# Reshaping a nanobody against an actinomycete UPF0102 protein

The surface this nanobody covers takes in several strands, their neighboring loops, a little helix and the C-terminal tail of its target, the UPF0102 protein LBMAG06_06950 from Actinomycetota. Charged side chains lie among hydrophobic ones across the whole patch.

The target sequence, which may be one domain of the protein: MTAHERAVVRMARARWAEDLVASTYQRDGYEIIARNWHCREGELDIVAVLQEARVKTIVVVEVRARASNYFGSALESVTPAKQKKLRSAAKKFLAKQSINYSAVRFDVASVMGVKIEIVRDAF

The starting nanobody: QVQLVESGGGLVQAEGSLRLSCLVSGDTFGISSVGWYRQAPGKQREFVARINVLGNTKYADSVRGRFTISKDNSKKTLYLQMGSLQPEDTAVYYCRLLYRRAYWGQGTQVTVSS

Modelled complex:
Amino acid sequence: MTAHERAVVRMARARWAEDLVASTYQRDGYEIIARNWHCREGELDIVAVLQEARVKTIVVVEVRARASNYFGSALESVTPAKQKKLRSAAKKFLAKQSINYSAVRFDVASVMGVKIEIVRDAF
Amino acid sequence: QVQLVESGGGLVQAEGSLRLSCLVSGDTFGISSVGWYRQAPGKQREFVARINVLGNTKYADSVRGRFTISKDNSKKTLYLQMGSLQPEDTAVYYCRLLYRRAYWGQGTQVTVSS
């Protein structure tokens, strides 16, 4: 397999993993309102919304490759610097939206093969 | 079916203390992020504090150093120790359990008089 072919496979797997995570949130009742949103401050992989009664929660989901086999290992790969970029990008995203919200939550999802582990409210 | 019941609210003078409790039914307490939110009249519900599934705590800047969140997994109970209370802390306090989606209690009123 050439270097180009390896890059294409990696991009397809990354897209597939993100789709799997998005589908998981949709099954749990979340609405996906953005994917791969970019700004100068950073990138948001998945932005989801959950409306329960009068509480609307915006959820930013960072999708990571699993670094080890223990729970929470993907969160360790989201450095404090990355967390700051995610918070800044989320602020810019929300400033451009015309939606009222009660809370913002940051989740980290790890995918290995078809298995998903999600640390909700990670940071 | 998850149910959350808050207690411990009431009327307290400024600089006073209160301890809120939230009893959680069901068997997901130990594998959930659990926390407190509050809502003052005419305002949006705002984050106060939470303990995530890894045991990491987080506090809103406005309550850091004055409030302490804790839990007892064997009693399925979440606590909020509130100290140095100010009139601005007056709100309905809601317990939240996050397993796959959020579940909310009906709230307990905290009123801080000057």

Every structure and every change in binding here is computed, not measured. Residues are numbered sequentially along each chain, without an antibody numbering scheme.

At the start, the binder's S33, R50, N52 and R96 gather around target D121 in the tail. CDR3 runs past target R105, R120 and Y30, while framework residues cover target V55. Each mutant is built from and compared with the working design, the best one up to that point.

## L54F/A102S

As a result of L54F/A102S, predicted affinity increases. In CDR2, the leucine lay against target F71 and V119, and the phenylalanine lies against L75 and V119, a suitably hydrophobic setting for a ring. In CDR3, the alanine only grazed target L50 and E52, whereas serine hydrogen-bonds to E52 through both side chain and backbone. Either replacement could be responsible, and both enter the working design.

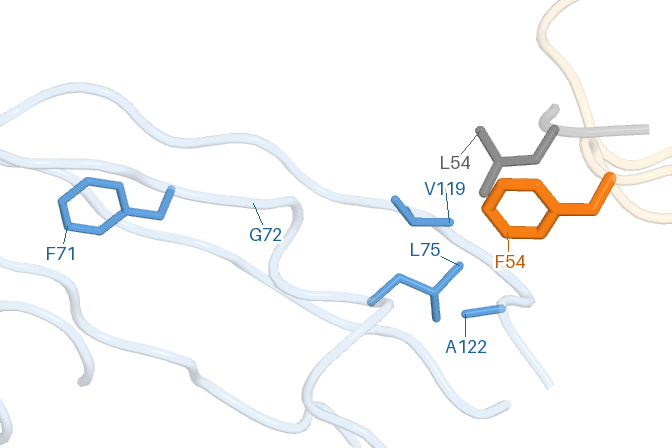
L54F beside target F71, L75, V119 and A122, with the old side chain gray, the new one orange and target residues blue. Dashes in these pictures mark polar contacts in a single prediction; the text goes by what most predictions agree on, which may be fewer bonds.

## R50N

The model suggests that R50N leaves affinity lower than before. This CDR2 arginine forms a salt bridge with target D121 and reaches the backbone of F123. Asparagine manages a hydrogen bond to D121, but probably lacks the charge and length to do the rest. R50 stays.

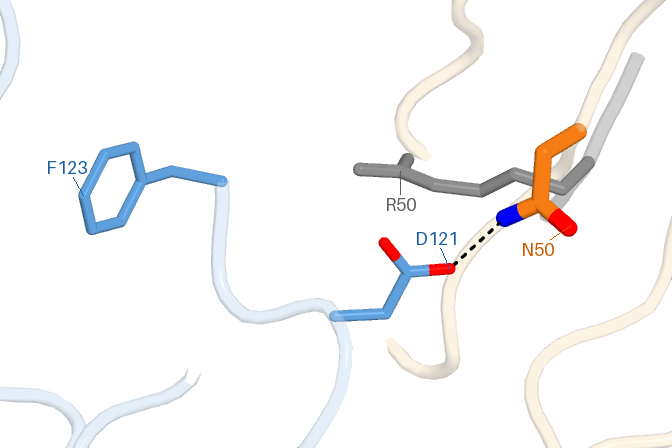
R50N with target D121 and F123.

## F54D/Y99H

When introduced into this binder, F54D/Y99H is predicted to impair binding severely. Aspartate gives up target V119 and hardly reaches L75, while neither residue at CDR3 position 99 makes a lasting contact. A charge beside a hydrophobic patch is the likelier culprit, though the pair cannot be separated. Neither is kept.

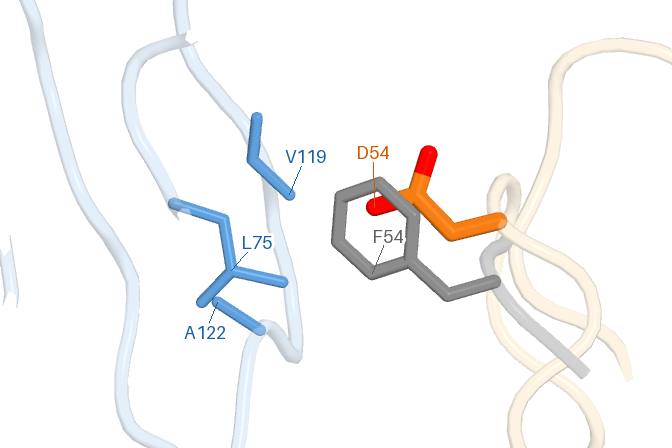
F54D with target L75, V119 and A122.

## R100T

With R100T, computed affinity decreases. The CDR3 arginine rests against target R120 despite their like charges, and its backbone hydrogen-bonds to target Y30. Threonine only brushes this area, which suggests that the arginine's contacts outweigh any repulsion. R100 remains.

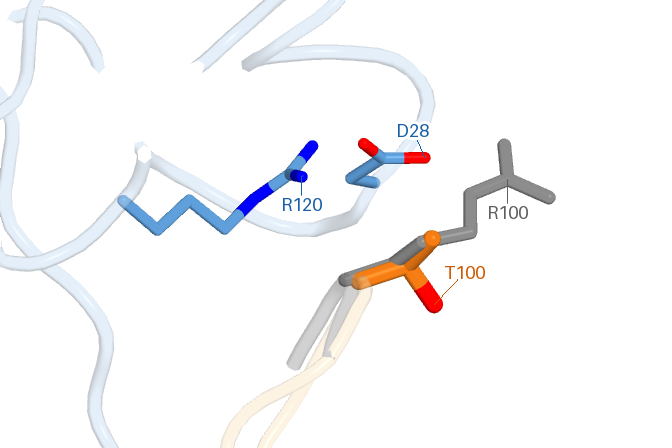
R100T with target D28 and R120.

## L98Y/R100N

The model suggests that L98Y/R100N leaves affinity far lower than before. The binder's L98 normally nestles against target R105 and R120, close to the contacts of R100. The mutant cannot be placed reliably on the target, so there are no new contacts to explain the loss, and it is set aside.

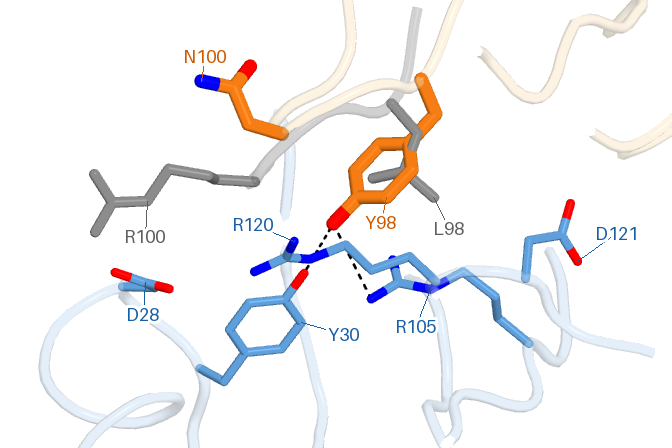
L98Y/R100N with target D28, Y30, R105, R120 and D121.

## F54Q/L98F

In this binder, F54Q/L98F sharply impairs predicted binding. Glutamine keeps target L75 but loses V119. The new phenylalanine still meets target R105 and R120, yet nearby bonds disappear: binder N52 to target A122, R96 to target D121, and R100 to target Y30. Poorer hydrophobic cover at 54, extra bulk at 98 or both may be at fault. The working design is unchanged.

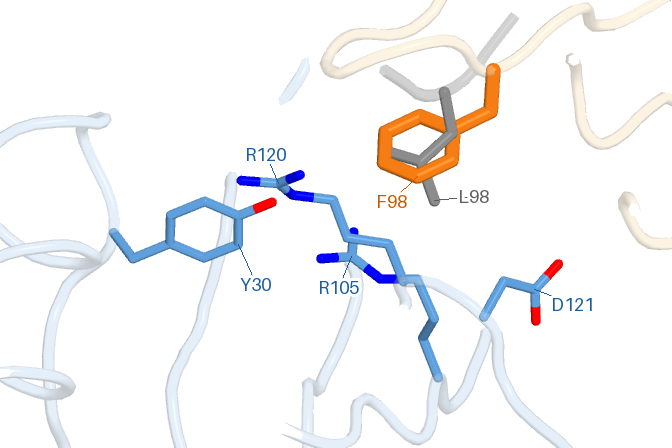
L98F with target Y30, R105, R120 and D121.

## R50K/N52D

As a result of R50K/N52D, predicted affinity falls steeply. The original CDR2 pair grips the target's tail, with N52 hydrogen-bonding to the backbone of D121 and A122. No dependable binding position emerges for the mutant. Lysine offers fewer hydrogen bonds than arginine and aspartate may be repelled by target D121, but these are only inferences. Both are dropped.

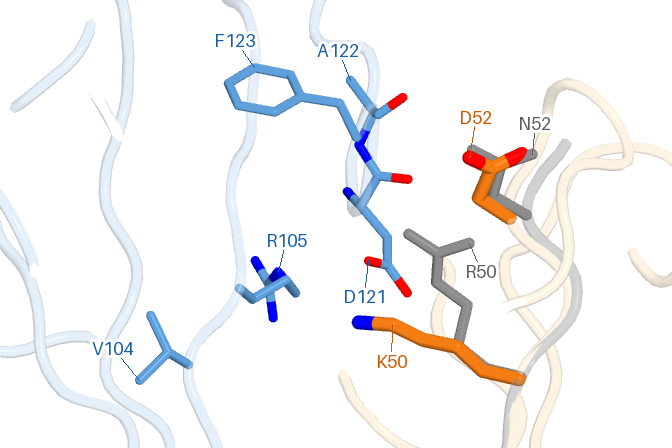
R50K/N52D laid onto the earlier design's pose, with target R105, D121, A122 and F123.

## S33M/F54M

The model puts affinity lower than before with S33M/F54M. The CDR1 serine hydrogen-bonds to target D121, whereas methionine there only skims target R120. M54 still covers target L75 and V119, but the binder shifts, and K58 replaces R96 in a salt bridge to target D121. A large side chain at 33 may fit poorly, though it is not tested alone. The pair is not kept.

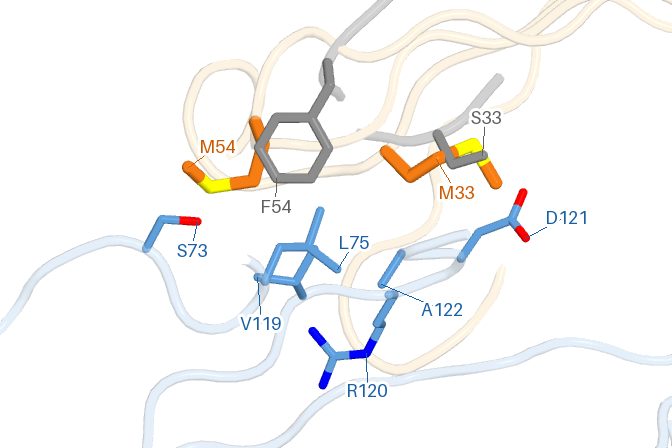
S33M/F54M with target L75, V119, R120 and D121.

## R101N

When introduced into this binder, R101N has little effect on predicted binding. This CDR3 arginine makes only glancing contact with target Y30, L50 and E52. Asparagine finds a hydrogen bond to the backbone of target D28, apparently with no net benefit, so the working design retains R101.

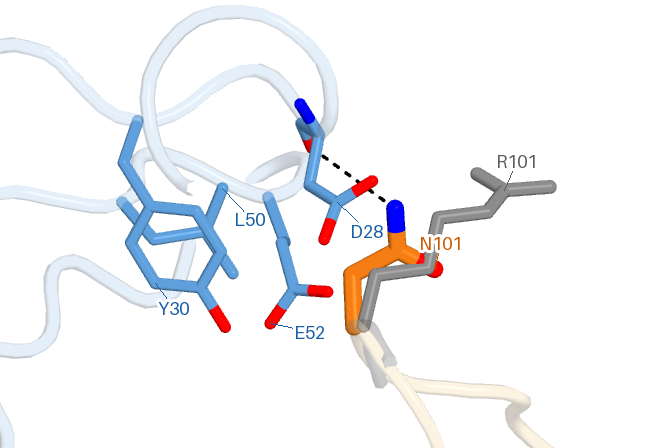
R101N with target D28, Y30, L50 and E52.

## R100E

As a result of R100E, modelled affinity decreases. A negative charge might seem a good match for target R120, but glutamate forms no salt bridge and loses the backbone bond to target Y30. Target D28, also close by, may repel it. As with threonine, the lost contacts seem to matter more than relief from like charges, and R100 stays.

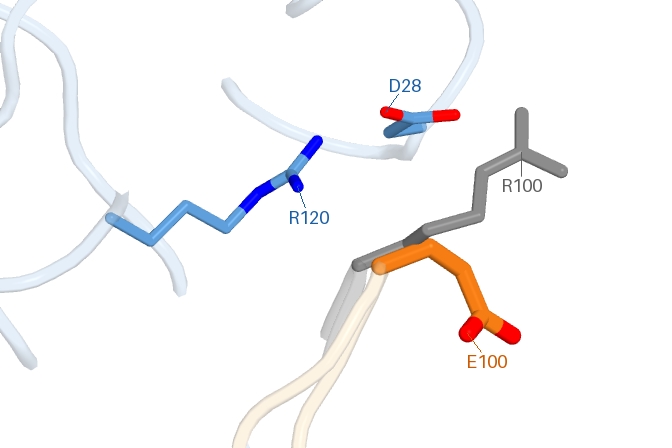
R100E with target D28 and R120.

## S102R

The model suggests that S102R leaves affinity much lower than before. Arginine trades the serine's hydrogen bonds to target E52 for a salt bridge, and also reaches target L50 and T57. However, it comes close to the positive target R105, while binder R100 loses target Y30 and R50 loses target F123. Its bulk and charge probably unsettle the wider interface. Serine is retained.

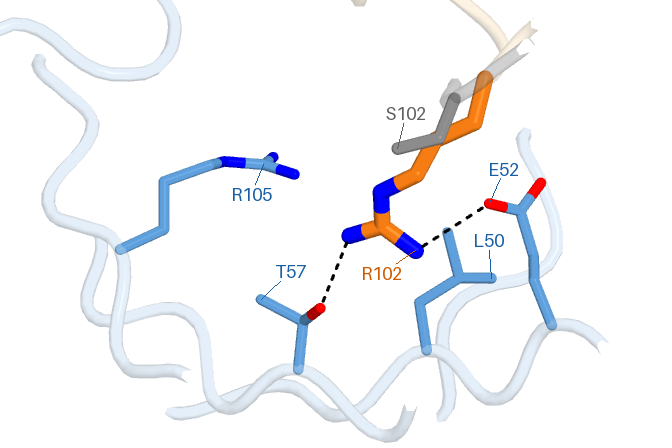
S102R with target L50, E52, T57 and R105.

## R100E/R101P

In this binder, R100E/R101P is expected to impair binding greatly. The model finds no trustworthy arrangement for the complex. Glutamate alone already gave up the contacts of R100, and proline may add to the damage by constraining the CDR3 backbone. Neither is carried forward.

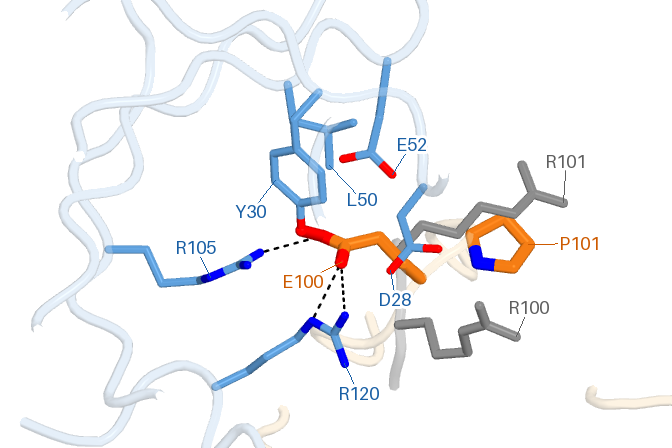
R100E/R101P with target D28, Y30, L50, E52 and R120.

## Y99R

With Y99R, predicted affinity increases. The tyrosine had no persistent contact in the working design, and the arginine hydrogen-bonds to target R120 through its own backbone. Since the side chain is not the partner, the effect may be indirect, perhaps through how the loop sits. R99 joins the working design.

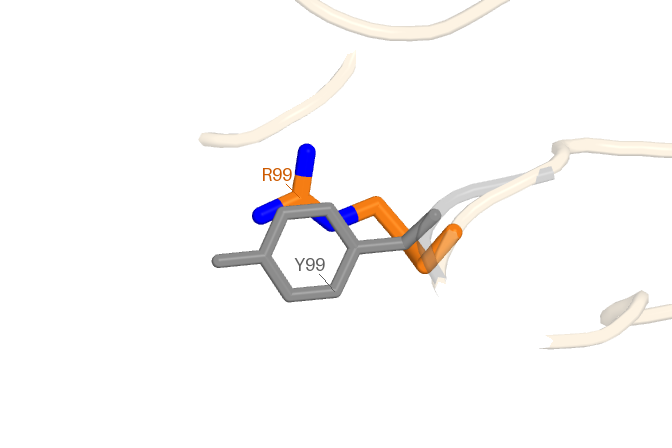
Y99R, with no target residue close enough to be drawn.

## L98A/S102R

The model suggests that L98A/S102R leaves affinity far below that of the working design, and the binder's placement becomes uncertain. Alanine removes most of the side chain that lay against target R105, and arginine replaces the serine bonded to target E52. S102R was already very costly alone, so the share due to L98A is unknown. Both are discarded.

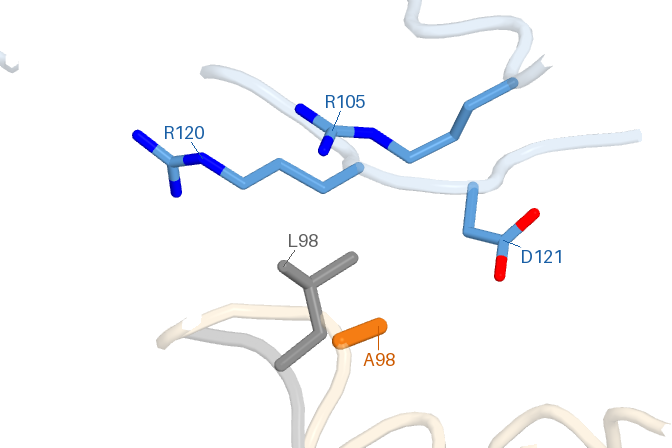
L98A laid onto the earlier design's pose, with target R105, R120 and D121.

## V53Y/R101Y

When introduced into this binder, V53Y/R101Y impairs predicted binding. In CDR2, a faint contact with target V119 becomes an equally faint one with F71. At 101, the arginine now rests against target L50, and tyrosine loosens that contact. Neither ring appears to find a snug place, and neither is kept.

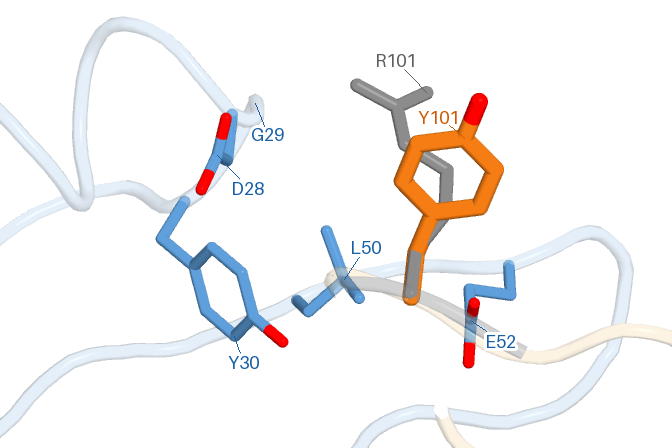
R101Y with target D28, Y30, L50 and E52.

## R96Y/R101L

As a result of R96Y/R101L, computed affinity increases. Tyrosine at CDR3 position 96 gives up the salt bridge to target D121 and makes no stable contact in return. Leucine rests against target L50 as arginine did, and may be the more natural hydrophobic partner. The contacts do not really explain the gain or assign it to either replacement. Both enter the working design.

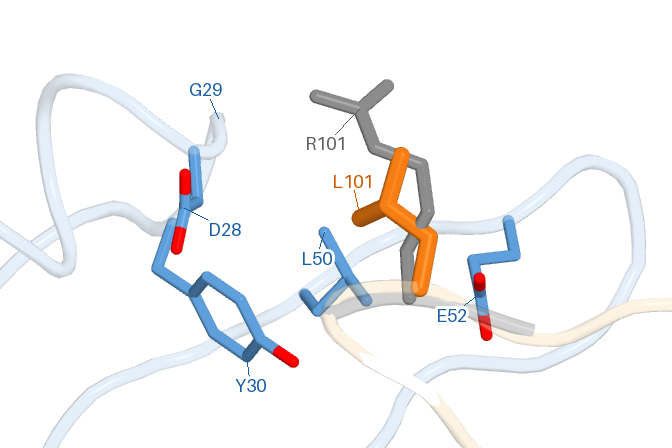
R101L with target D28, Y30, L50 and E52.

## R99E

The model suggests that R99E leaves affinity about where it was. Arginine and glutamate both make only slight contact with target R120 here. Because reversing the charge matters so little, the earlier gain from Y99R probably did not depend on positive charge. R99 stays.

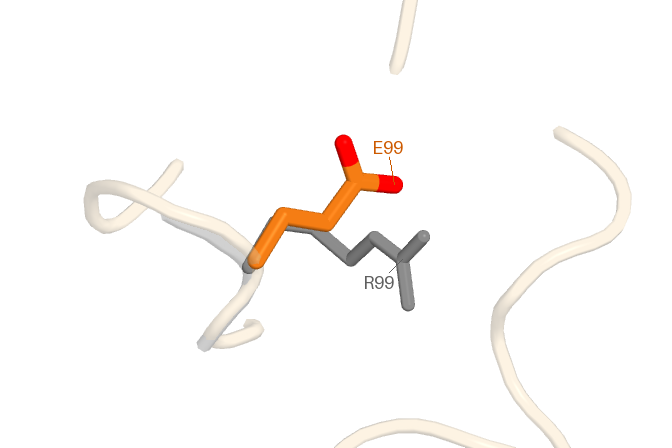
R99E, with no target residue near enough to be drawn.

## F54Y

In this binder, F54Y has no appreciable effect on predicted binding. Tyrosine keeps target V119 and exchanges L75 for A122, so either ring seems able to cover the patch. The working design keeps F54.

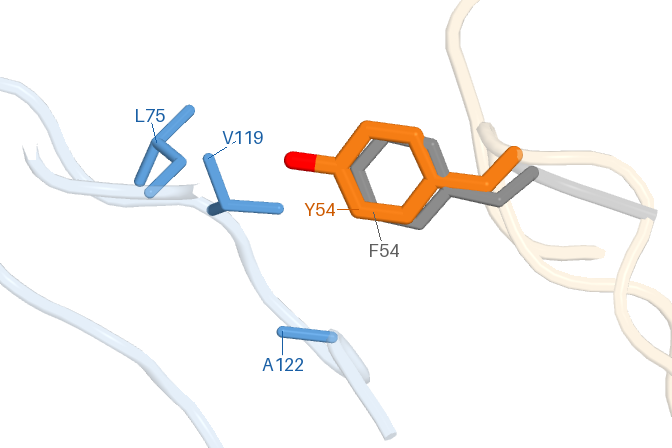
F54Y with target L75, V119 and A122.

## The final design and what the target wants

The best design overall carries L54F/R96Y/Y99R/R101L/A102S. It is predicted to bind far better than the starting nanobody, with a confidently modelled interface.

Its sequence: QVQLVESGGGLVQAEGSLRLSCLVSGDTFGISSVGWYRQAPGKQREFVARINVFGNTKYADSVRGRFTISKDNSKKTLYLQMGSLQPEDTAVYYCYLLRRLSYWGQGTQVTVSS

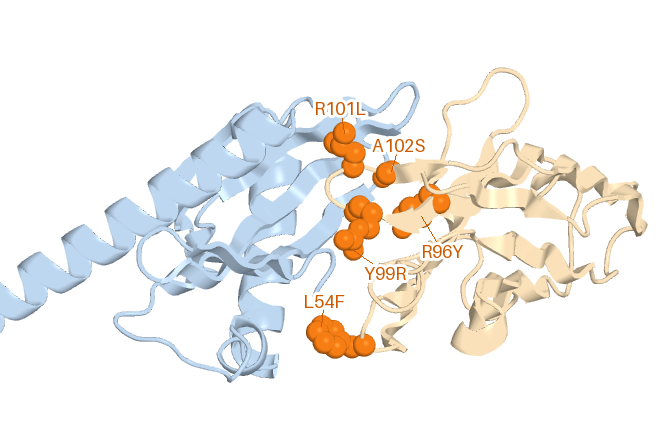
The whole final complex, with the target pale blue, the binder pale orange and side chains that differ from the start as orange spheres.

The predictions favor a polar grip on the target's tail. Arginine at binder position 50 pairs with target D121, supported by hydrogen bonds from the small S33 and from N52, while the salt bridge from position 96 appears dispensable. Beside that grip, target L75 and V119 suit a hydrophobic side chain at binder position 54, with phenylalanine and tyrosine about equal. Framework Y37, R45 and W104 cover target V55, though they were never varied.

Along CDR3, the predictions favor leucine at 98 against target R105, arginine at 100 against target R120 and Y30, and a small hydrogen-bonding serine at 102 for target E52. Leucine at 101 fits against target L50, and position 99 accepts either charge.

The clearest things to avoid are asparagine at 50, threonine or glutamate at 100, and arginine at 102. Evidence from paired replacements also argues against aspartate or glutamine at 54, aspartate at 52, bulk at 33, a change of size at 98 and proline at 101. On this surface, a new charge pairing is not expected to help if it costs the contacts around it.